# Substitutions at a nanobody's interface with a zinc finger

The starting design was a 125-residue nanobody (VHH) modelled against a YgiT-type zinc finger from Bacillota, possibly one domain of a larger protein.

Target sequence: MNCFVCRGWMKEEKTAFMVEIDKQIIIVKNVPSRRCTQCGETTYADDVAHELERIVNELRKSPVEVSIVDYEAKPAA

Starting nanobody: EVQLLESGGGEVQPGGSLRLSCAASGFTYRFYRESWYRQAPGKQREWVSTIDVQGELYYAESVKGRFTISRDNAKNTLYLQMSSLRAEDTAVYYCAKRPAGYIESYYDGDAGIYWGQGTLVTVKP

In silico complex, binder last:
């Protein structure tokens, strides 16, 4: 209910997760998220966070500099 | 080594203006949420404003219309332009950065957040 940053209302929505690791840019679209309606702070349920880590780690095996994927169409392990 | 250094605080009359700056150095990530917080004596630190990775701007209700957050990427500096200042705005103001790609949620403490040392803003009664 309350955002831990600003105590605003949390809303479920799909958001883009973006990270840069070792000059590799990874964007995962449509991630099931909770996002604060006041400050935009984004959190994830534990199972989603673990899946994001798996997706990012798989994409990092590739030598490409930029990857953009959909959470629901994530790469096979 | 990462550092955040705030400046621009001082004393001001009610209705006055100040511009806070936060110079960042040593950061190698590109995708940060950048924020201002404030803490009045004896009170908990409260969120003031954020600029996110996409450039979207967020403000606490108590400062909307009076404060403007902005960023100069060439100087790696975050700003808070404060106008129409009131006694209730008196606080130590902190800038903060959190990686946008932080995938492990952690509700307690300051894990994953880099903080500056703060700059004092005093609005005289």
């Amino acid at each position: 209910m309350n955002c831990f940053v600003c105590r605003g209302w949390m809303k479920e929505e799909k958001t883009a997760f973006m990270v840069e690791i070792d000059k590799q840019i990874i964007i995962v679209k449509n991630v099931p998220s909770r996002r604060c309606t006041q400050c935009g702070e984004t959190t994830y349920a534990d199972d989603v966070a673990h899946e994001l880590e798996r997706i990012v780690n798989e994409l990092r095996k590739s030598p490409v500099e930029v990857s953009i994927v959909d959470y629901e169409a994530k790469p096979a392990a | 080594e990462v550092q955040l250094l705030e400046s621009g605080g001082g004393e001001v009359q009610p209705g006055g203006s100040l511009r806070l700056s936060c110079a960042a150095s040593g950061f190698t990530y590109r995708f940060y949420r950048e924020s201002w917080y404030r803490q009045a004596p004896g009170k908990q630190r409260e969120w003031v404003s954020t600029i996110d990775v996409q450039g979207e701007l967020y403000y606490a209700e108590s400062v909307k219309g009076r404060f403007t957050i902005s960023r100069d990427n060439a100087k790696n500096t975050l700003y808070l332009q404060m106008s129409s200042l009131r006694a209730e705005d008196t606080a130590v103001y902190y800038c903060a950065k959190r990686p946008a790609g932080y995938i492990e949620s952690y509700y307690d403490g300051d894990a994953g957040i880099y903080w500056g040392q703060g700059t004092l803003v005093t609005v005289k009664p």

All structures and binding effects described here were computed, not measured. Numbering runs sequentially along each chain, without an antibody scheme, and residues belong to the nanobody unless marked as the target's.

CDR1 lay against a target strand, where R30 formed a salt bridge with target E20 and F31 rested on target M18, V19, E20 and I25. W47 of the framework and Y58 of CDR2 covered the target loop around Q38 and C39. D52 paired with target R35, while R33 and R98 both paired with target E41. In CDR3, I103 met target F17, L52 and E53.

Each design was built on the best one so far, called the parent.

## Design 1

Y29->N/F31->L/Y58->N/Y102->L replaced aromatic residues in all three CDRs. Y29 had touched target E20, F31 the patch around target M18, and Y58 target R35 and Q38 to G40. Y102 had grazed target F17 and Y44.

Compared with the parent, the variant was predicted to bind far worse. It could not be placed reliably on the target. Losing so much ring surface probably hurt, though no single substitution could be blamed.

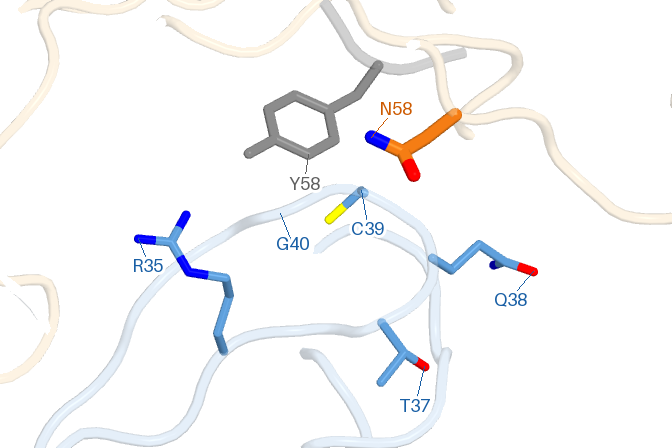
Y58->N beside target R35 and T37 to G40, with the old side chain gray, the new one orange and target residues blue. Each close-up shows one of several predicted models, with close polar atoms joined by dashes; the text follows the consensus of the predictions, so the two can differ.

## Design 2

R30->H changed the CDR1 arginine that paired with target E20.

The substitution weakened predicted affinity. H30 made no lasting contact, and CDR3 contacts shifted, with I103 trading target E53 for A49. Histidine is shorter and mostly uncharged, so the lost salt bridge was the likely cause.

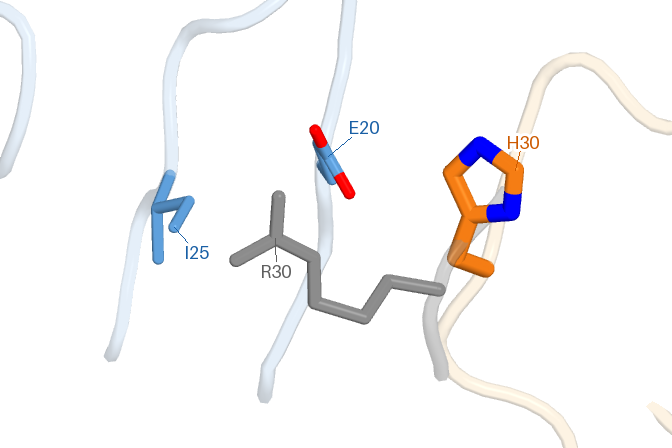
R30->H with target E20 and I25.

## Design 3

T28->D/Y29->V/G101->E/I103->F altered CDR1 and CDR3. T28 had brushed target E20, on which Y29 rested. G101 had skimmed target F17 and M18, and I103 had met target F17, L52 and E53.

Set against the parent, this was a much weaker binder in the prediction, and no dependable pose emerged. D28 might have repelled target E20, or E101 might have crowded the target strand.

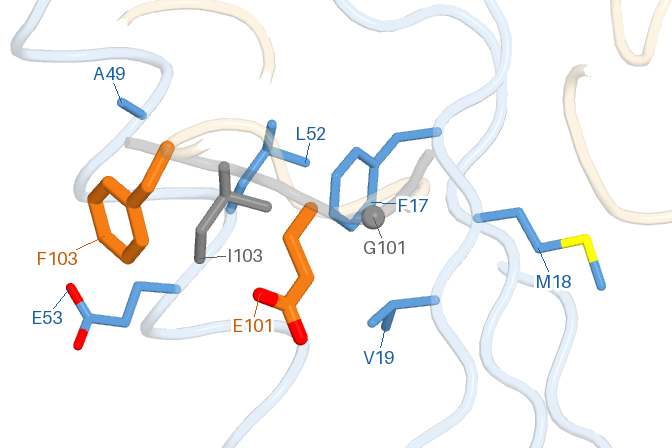
I103->F/G101->E near target F17, M18, L52 and E53.

## Design 4

In Y29->K/Y58->F/I103->F/E104->N, the outgoing Y29 had touched target E20, and Y58 had hydrogen-bonded to target R35 while covering Q38 to G40. I103 had met target F17, L52 and E53, whereas E104 had no stable partner.

Relative to the parent, predicted affinity was raised, and this design became the parent. K29 hydrogen-bonded to the backbone of target E20. F58 lost the hydrogen bond but kept the loop packing, and F103 kept isoleucine's partners. Elsewhere, R30 gained contacts with target E20 and I25, and E56 formed a salt bridge with target R35. These additions plausibly helped, but the credit belonged to the set.

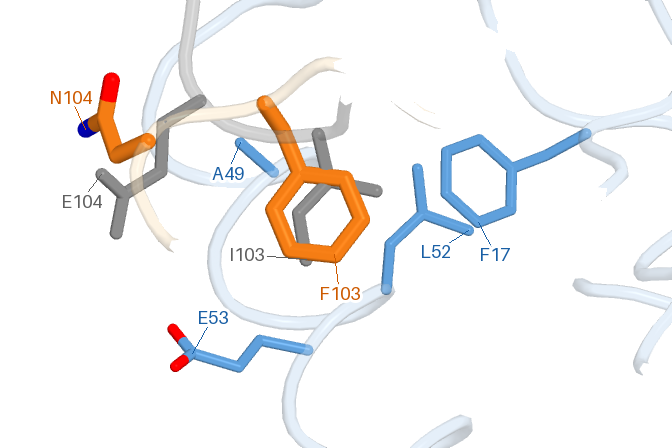
I103->F/E104->N with target F17, A49, L52 and E53.

## Design 5

F58->D/R98->K replaced the ring over target Q38 to G40 and the CDR3 arginine paired with target E41.

Modelled binding was judged far worse than the parent's, and the complex had no clear arrangement. Aspartate probably could not replace the ring's packing, and lysine may have reached target E41 less well.

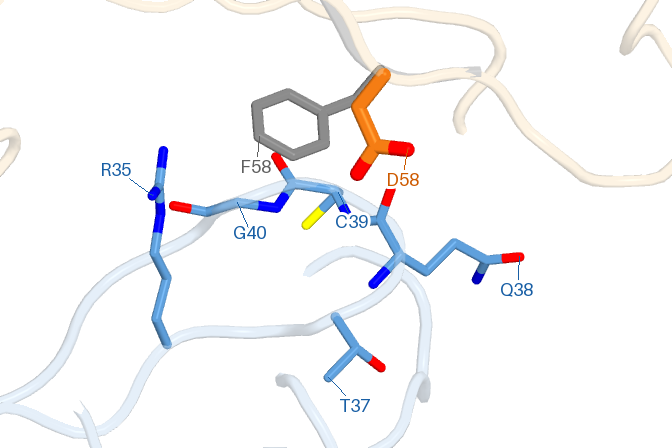
F58->D, laid onto the parent's pose, with target R35 and T37 to G40.

## Design 6

F58->M/G101->E changed the same ring and a CDR3 glycine whose backbone now hydrogen-bonded to that of target M18.

The pair sharply weakened predicted affinity. M58 touched only target C39, while E101 leaned on target V19 and lacked the backbone bond. The K29 hydrogen bond and E56 salt bridge also disappeared. Poorer loop coverage and a side chain intruding beside the strand could each have contributed.

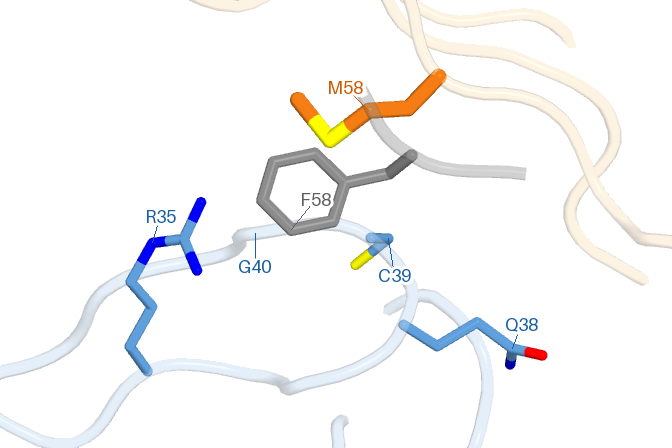
F58->M with target R35, Q38, C39 and G40.

## Design 7

F103->Y/S105->T added a hydroxyl and a methyl group to CDR3. F103 had rested on target F17, L52 and E53, and S105 had no regular contact.

The variant was predicted to be a stronger binder than the parent and took its place. Y103 only brushed target Y44 and A49, and T105 found no steady partner, so these contacts did not explain the gain.

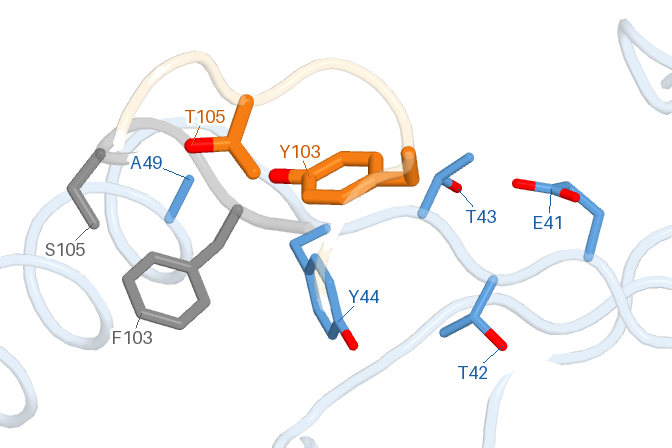
F103->Y/S105->T, with the old binder laid onto the new pose, near target E41 to Y44 and A49.

## Design 8

Q54->F replaced a CDR2 glutamine that had no persistent contact with the target.

Computed affinity rose above the parent's, and the substitution was carried forward. F54 settled against target A16, M18 and I27, and the backbone of F31 gained a hydrogen bond to target E20. The ring probably helped by covering a hydrophobic patch that polar glutamine had left unused.

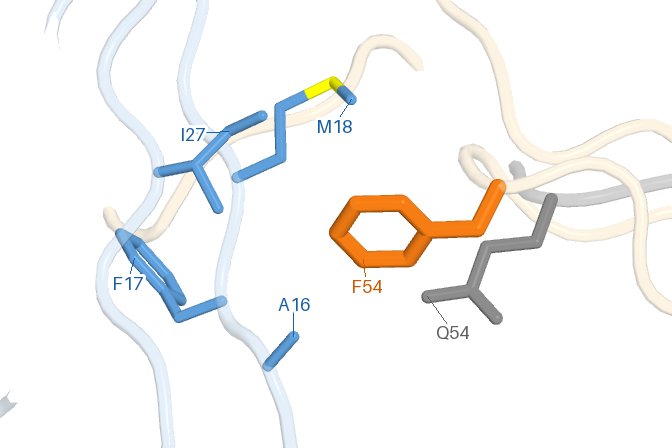
Q54->F with target A16, F17, M18 and I27.

## Design 9

R33->K/D52->N/A100->L/Y102->T spanned all three CDRs. R33 had engaged target E41 and the C39 backbone, and D52 by now only grazed target R35. A100 had touched target M18, and Y102 target F17, E53 and V56.

Against the parent, predicted binding came out far worse. The nanobody adopted a different pose, with K33 and N52 at target E41, and L100 and T102 at target Y44. These contacts apparently did not make up for the arrangement they displaced.

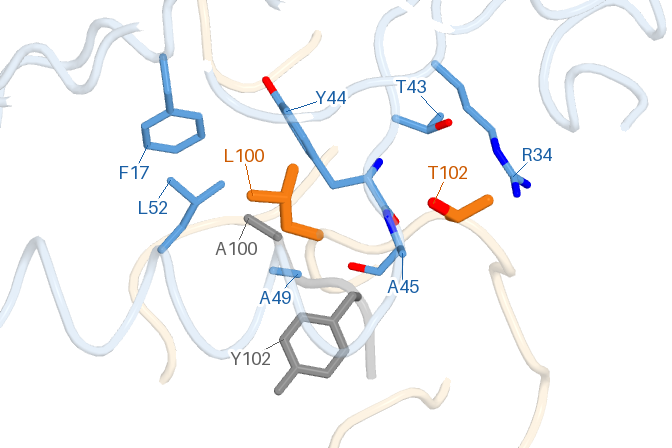
Y102->T/A100->L, with the old binder laid onto the new pose, near target F17, Y44 and A49.

## Design 10

F58->Y/Y106->D restored tyrosine where F58 lay on target R35 and Q38 to G40, and removed a CDR3 ring that skimmed target Y44.

The pair left predicted affinity about as it was, so the parent stayed. Y58 still covered the loop, D106 had no stable contact, and the E56 salt bridge was lost. Either aromatic ring appeared to serve at position 58.

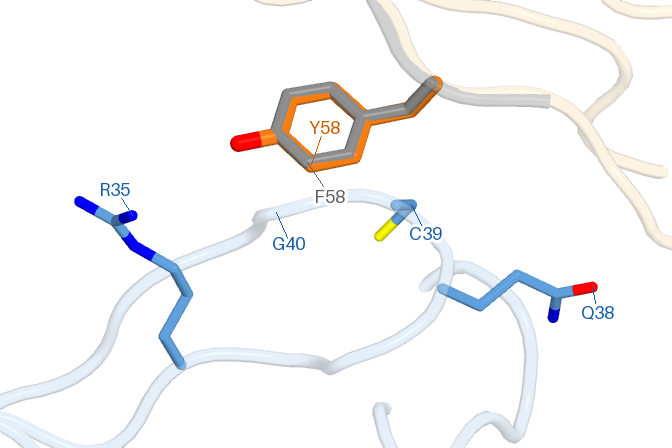
F58->Y with target R35, Q38, C39 and G40.

## Design 11

V53->A/L57->T/F58->N/Y106->D mainly altered CDR2. V53 had touched target M18, and F58 target R35 and the adjoining loop. L57 had no lasting partner, and Y106 had grazed target Y44.

The variant was modelled as a far weaker binder than the parent. A53 scarcely reached target M18, N58 kept only target Q38 and C39, and F54 lost target I27. Since Y106->D had been tolerated in design 10, thinner CDR2 packing was the likelier cause.

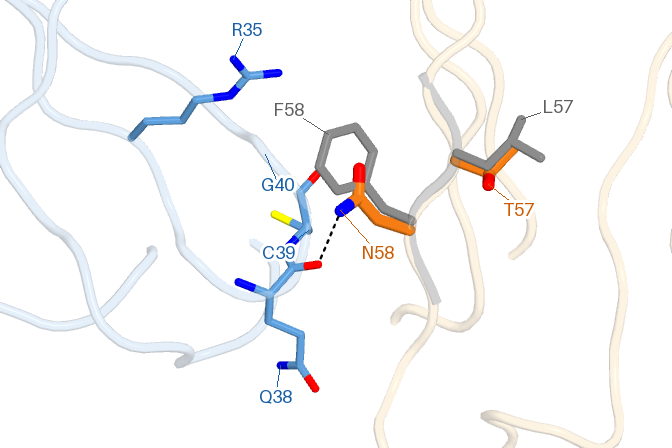
F58->N/L57->T with target R35, Q38, C39 and G40.

## Design 12

D52->W/Y59->Q changed CDR2 residues that lightly touched target R35 and Q38, respectively.

Expected affinity fell far below the parent's, and no trustworthy pose was found. Tryptophan may have been too bulky for position 52, although an effect of Q59 could not be excluded.

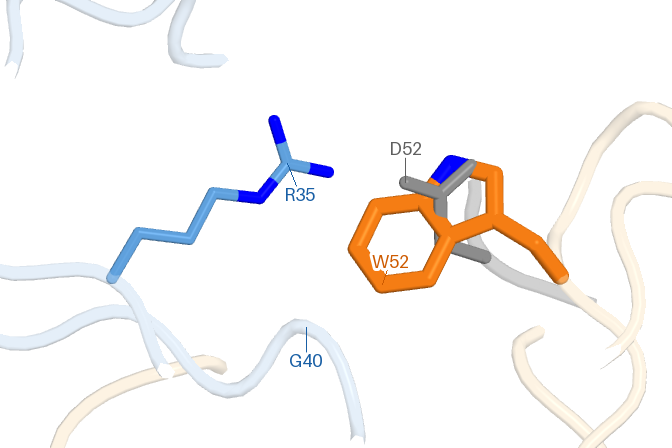
D52->W with target R35 and G40.

## Design 13

R33->Y replaced the CDR1 arginine that formed a salt bridge with target E41 and a hydrogen bond to the target C39 backbone.

Its computed binding was judged worse than the parent's. Y33 held no steady contact, and F54 slipped off target I27. The site probably favored arginine's positive charge and hydrogen-bond donors over aromatic bulk.

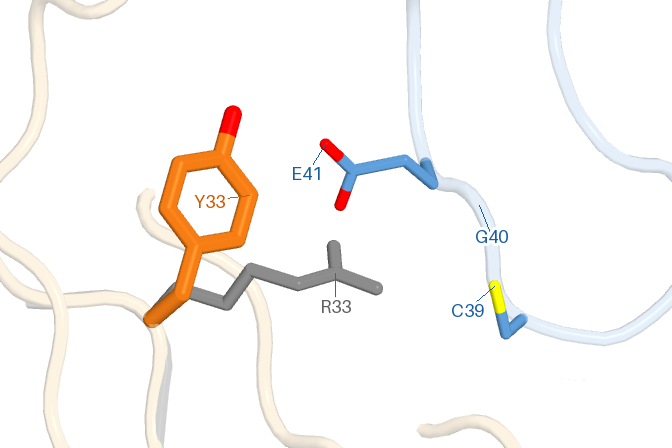
R33->Y with target C39, G40 and E41.

## Design 14

D52->Y/F58->T/A100->V/Y107->N altered CDR2 and CDR3. D52 had brushed target R35, F58 had covered it and the adjoining loop, and A100 had met target M18. Y107 had no regular partner.

Together the substitutions greatly weakened predicted affinity. The pose was too uncertain to read contacts from, but added bulk at 52 and a missing ring at 58 echoed earlier losses.

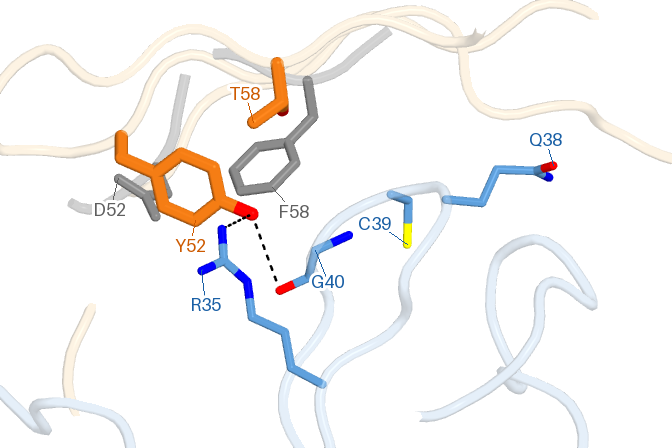
F58->T/D52->Y with target R35, Q38, C39 and G40.

## Design 15

F58->T/A100->R/Y102->M/Y106->V replaced the ring over the target loop and three CDR3 residues. A100 had touched target M18, Y102 had rested on target F17, E53 and V56, and Y106 had skimmed target Y44.

Beside the parent, this was predicted to be a much weaker binder. The pose shifted: T58 kept only target C39, R100 hydrogen-bonded to target T42, and M102 met target F17, Y44, A49 and L52. G101 lost its backbone bond to target M18, suggesting a poorer fit at both strand and loop.

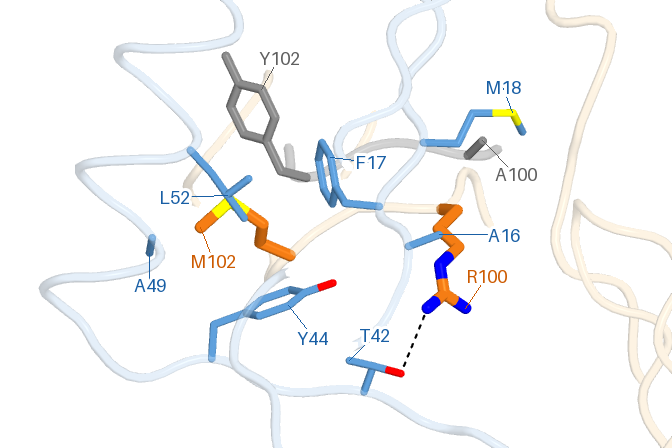
Y102->M/A100->R near target F17, M18, T42, Y44, A49 and L52.

## Design 16

Y103->F removed the hydroxyl from a CDR3 tyrosine that had no stable target contact in this parent.

Predicted affinity was neither clearly raised nor lowered, and the parent was kept. F103 lay against target F17, Y44 and A49 without evident benefit. This hinted that the hydroxyl alone had not driven the gain in design 7, although the parent had since acquired F54.

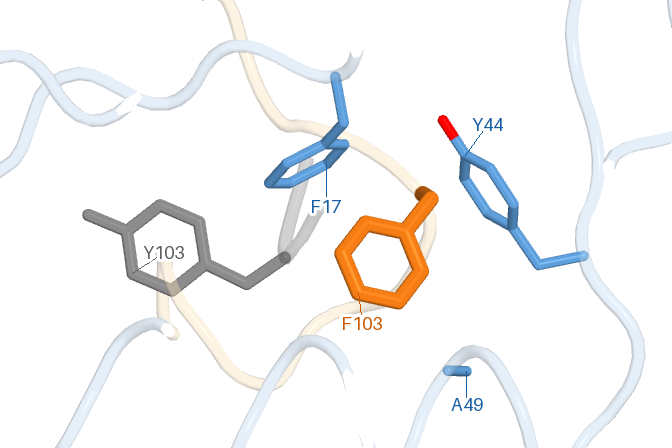
Y103->F, with the old binder laid onto the new pose, near target F17, Y44 and A49.

## The final design

Design 8 was the best overall and was predicted to bind far better than the start, with a confidently modelled interface. It carried Y29->K/Q54->F/Y58->F/I103->Y/E104->N/S105->T.

Final sequence: EVQLLESGGGEVQPGGSLRLSCAASGFTKRFYRESWYRQAPGKQREWVSTIDVFGELFYAESVKGRFTISRDNAKNTLYLQMSSLRAEDTAVYYCAKRPAGYYNTYYDGDAGIYWGQGTLVTVKP

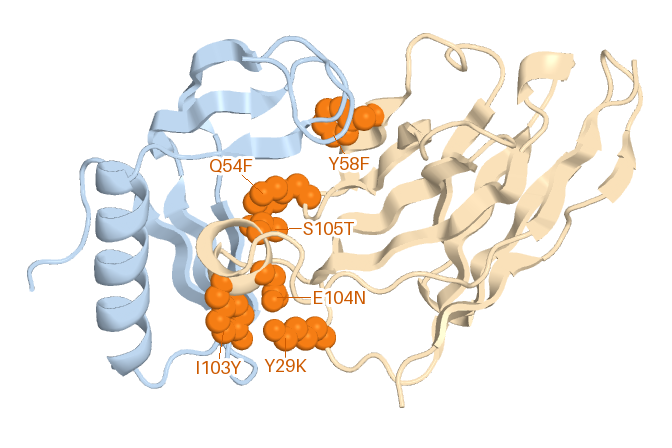
The final complex, with the target pale blue, the binder pale orange and side chains that differ from the start as orange spheres.

## What the predictions favored

Along the target strand from F17 to E20, the predictions favored hydrophobic cover and backbone hydrogen bonds. F31, V53, F54 and A100 gathered around target M18, and phenylalanine at 54 gave the only gain traced to a single substitution. G101 bonded to the strand's backbone, as did K29, while Y102 spanned target F17 and the helix.

The target's acidic residues favored arginine: R30 for target E20 and R33 for target E41, where R98 also paired. Replacing R30 or R33 alone lowered predicted affinity. E56 complemented target R35, and the neighboring target loop was covered by W47 and a phenylalanine or tyrosine at 58. Either ring also served at 103.

The predictions argued against nonaromatic residues at 58, bulky rings at 52, larger side chains at 100, glutamate at 101 and loss of the ring at 102. Each appeared only alongside other substitutions, so these warnings rested on recurring patterns rather than isolated tests.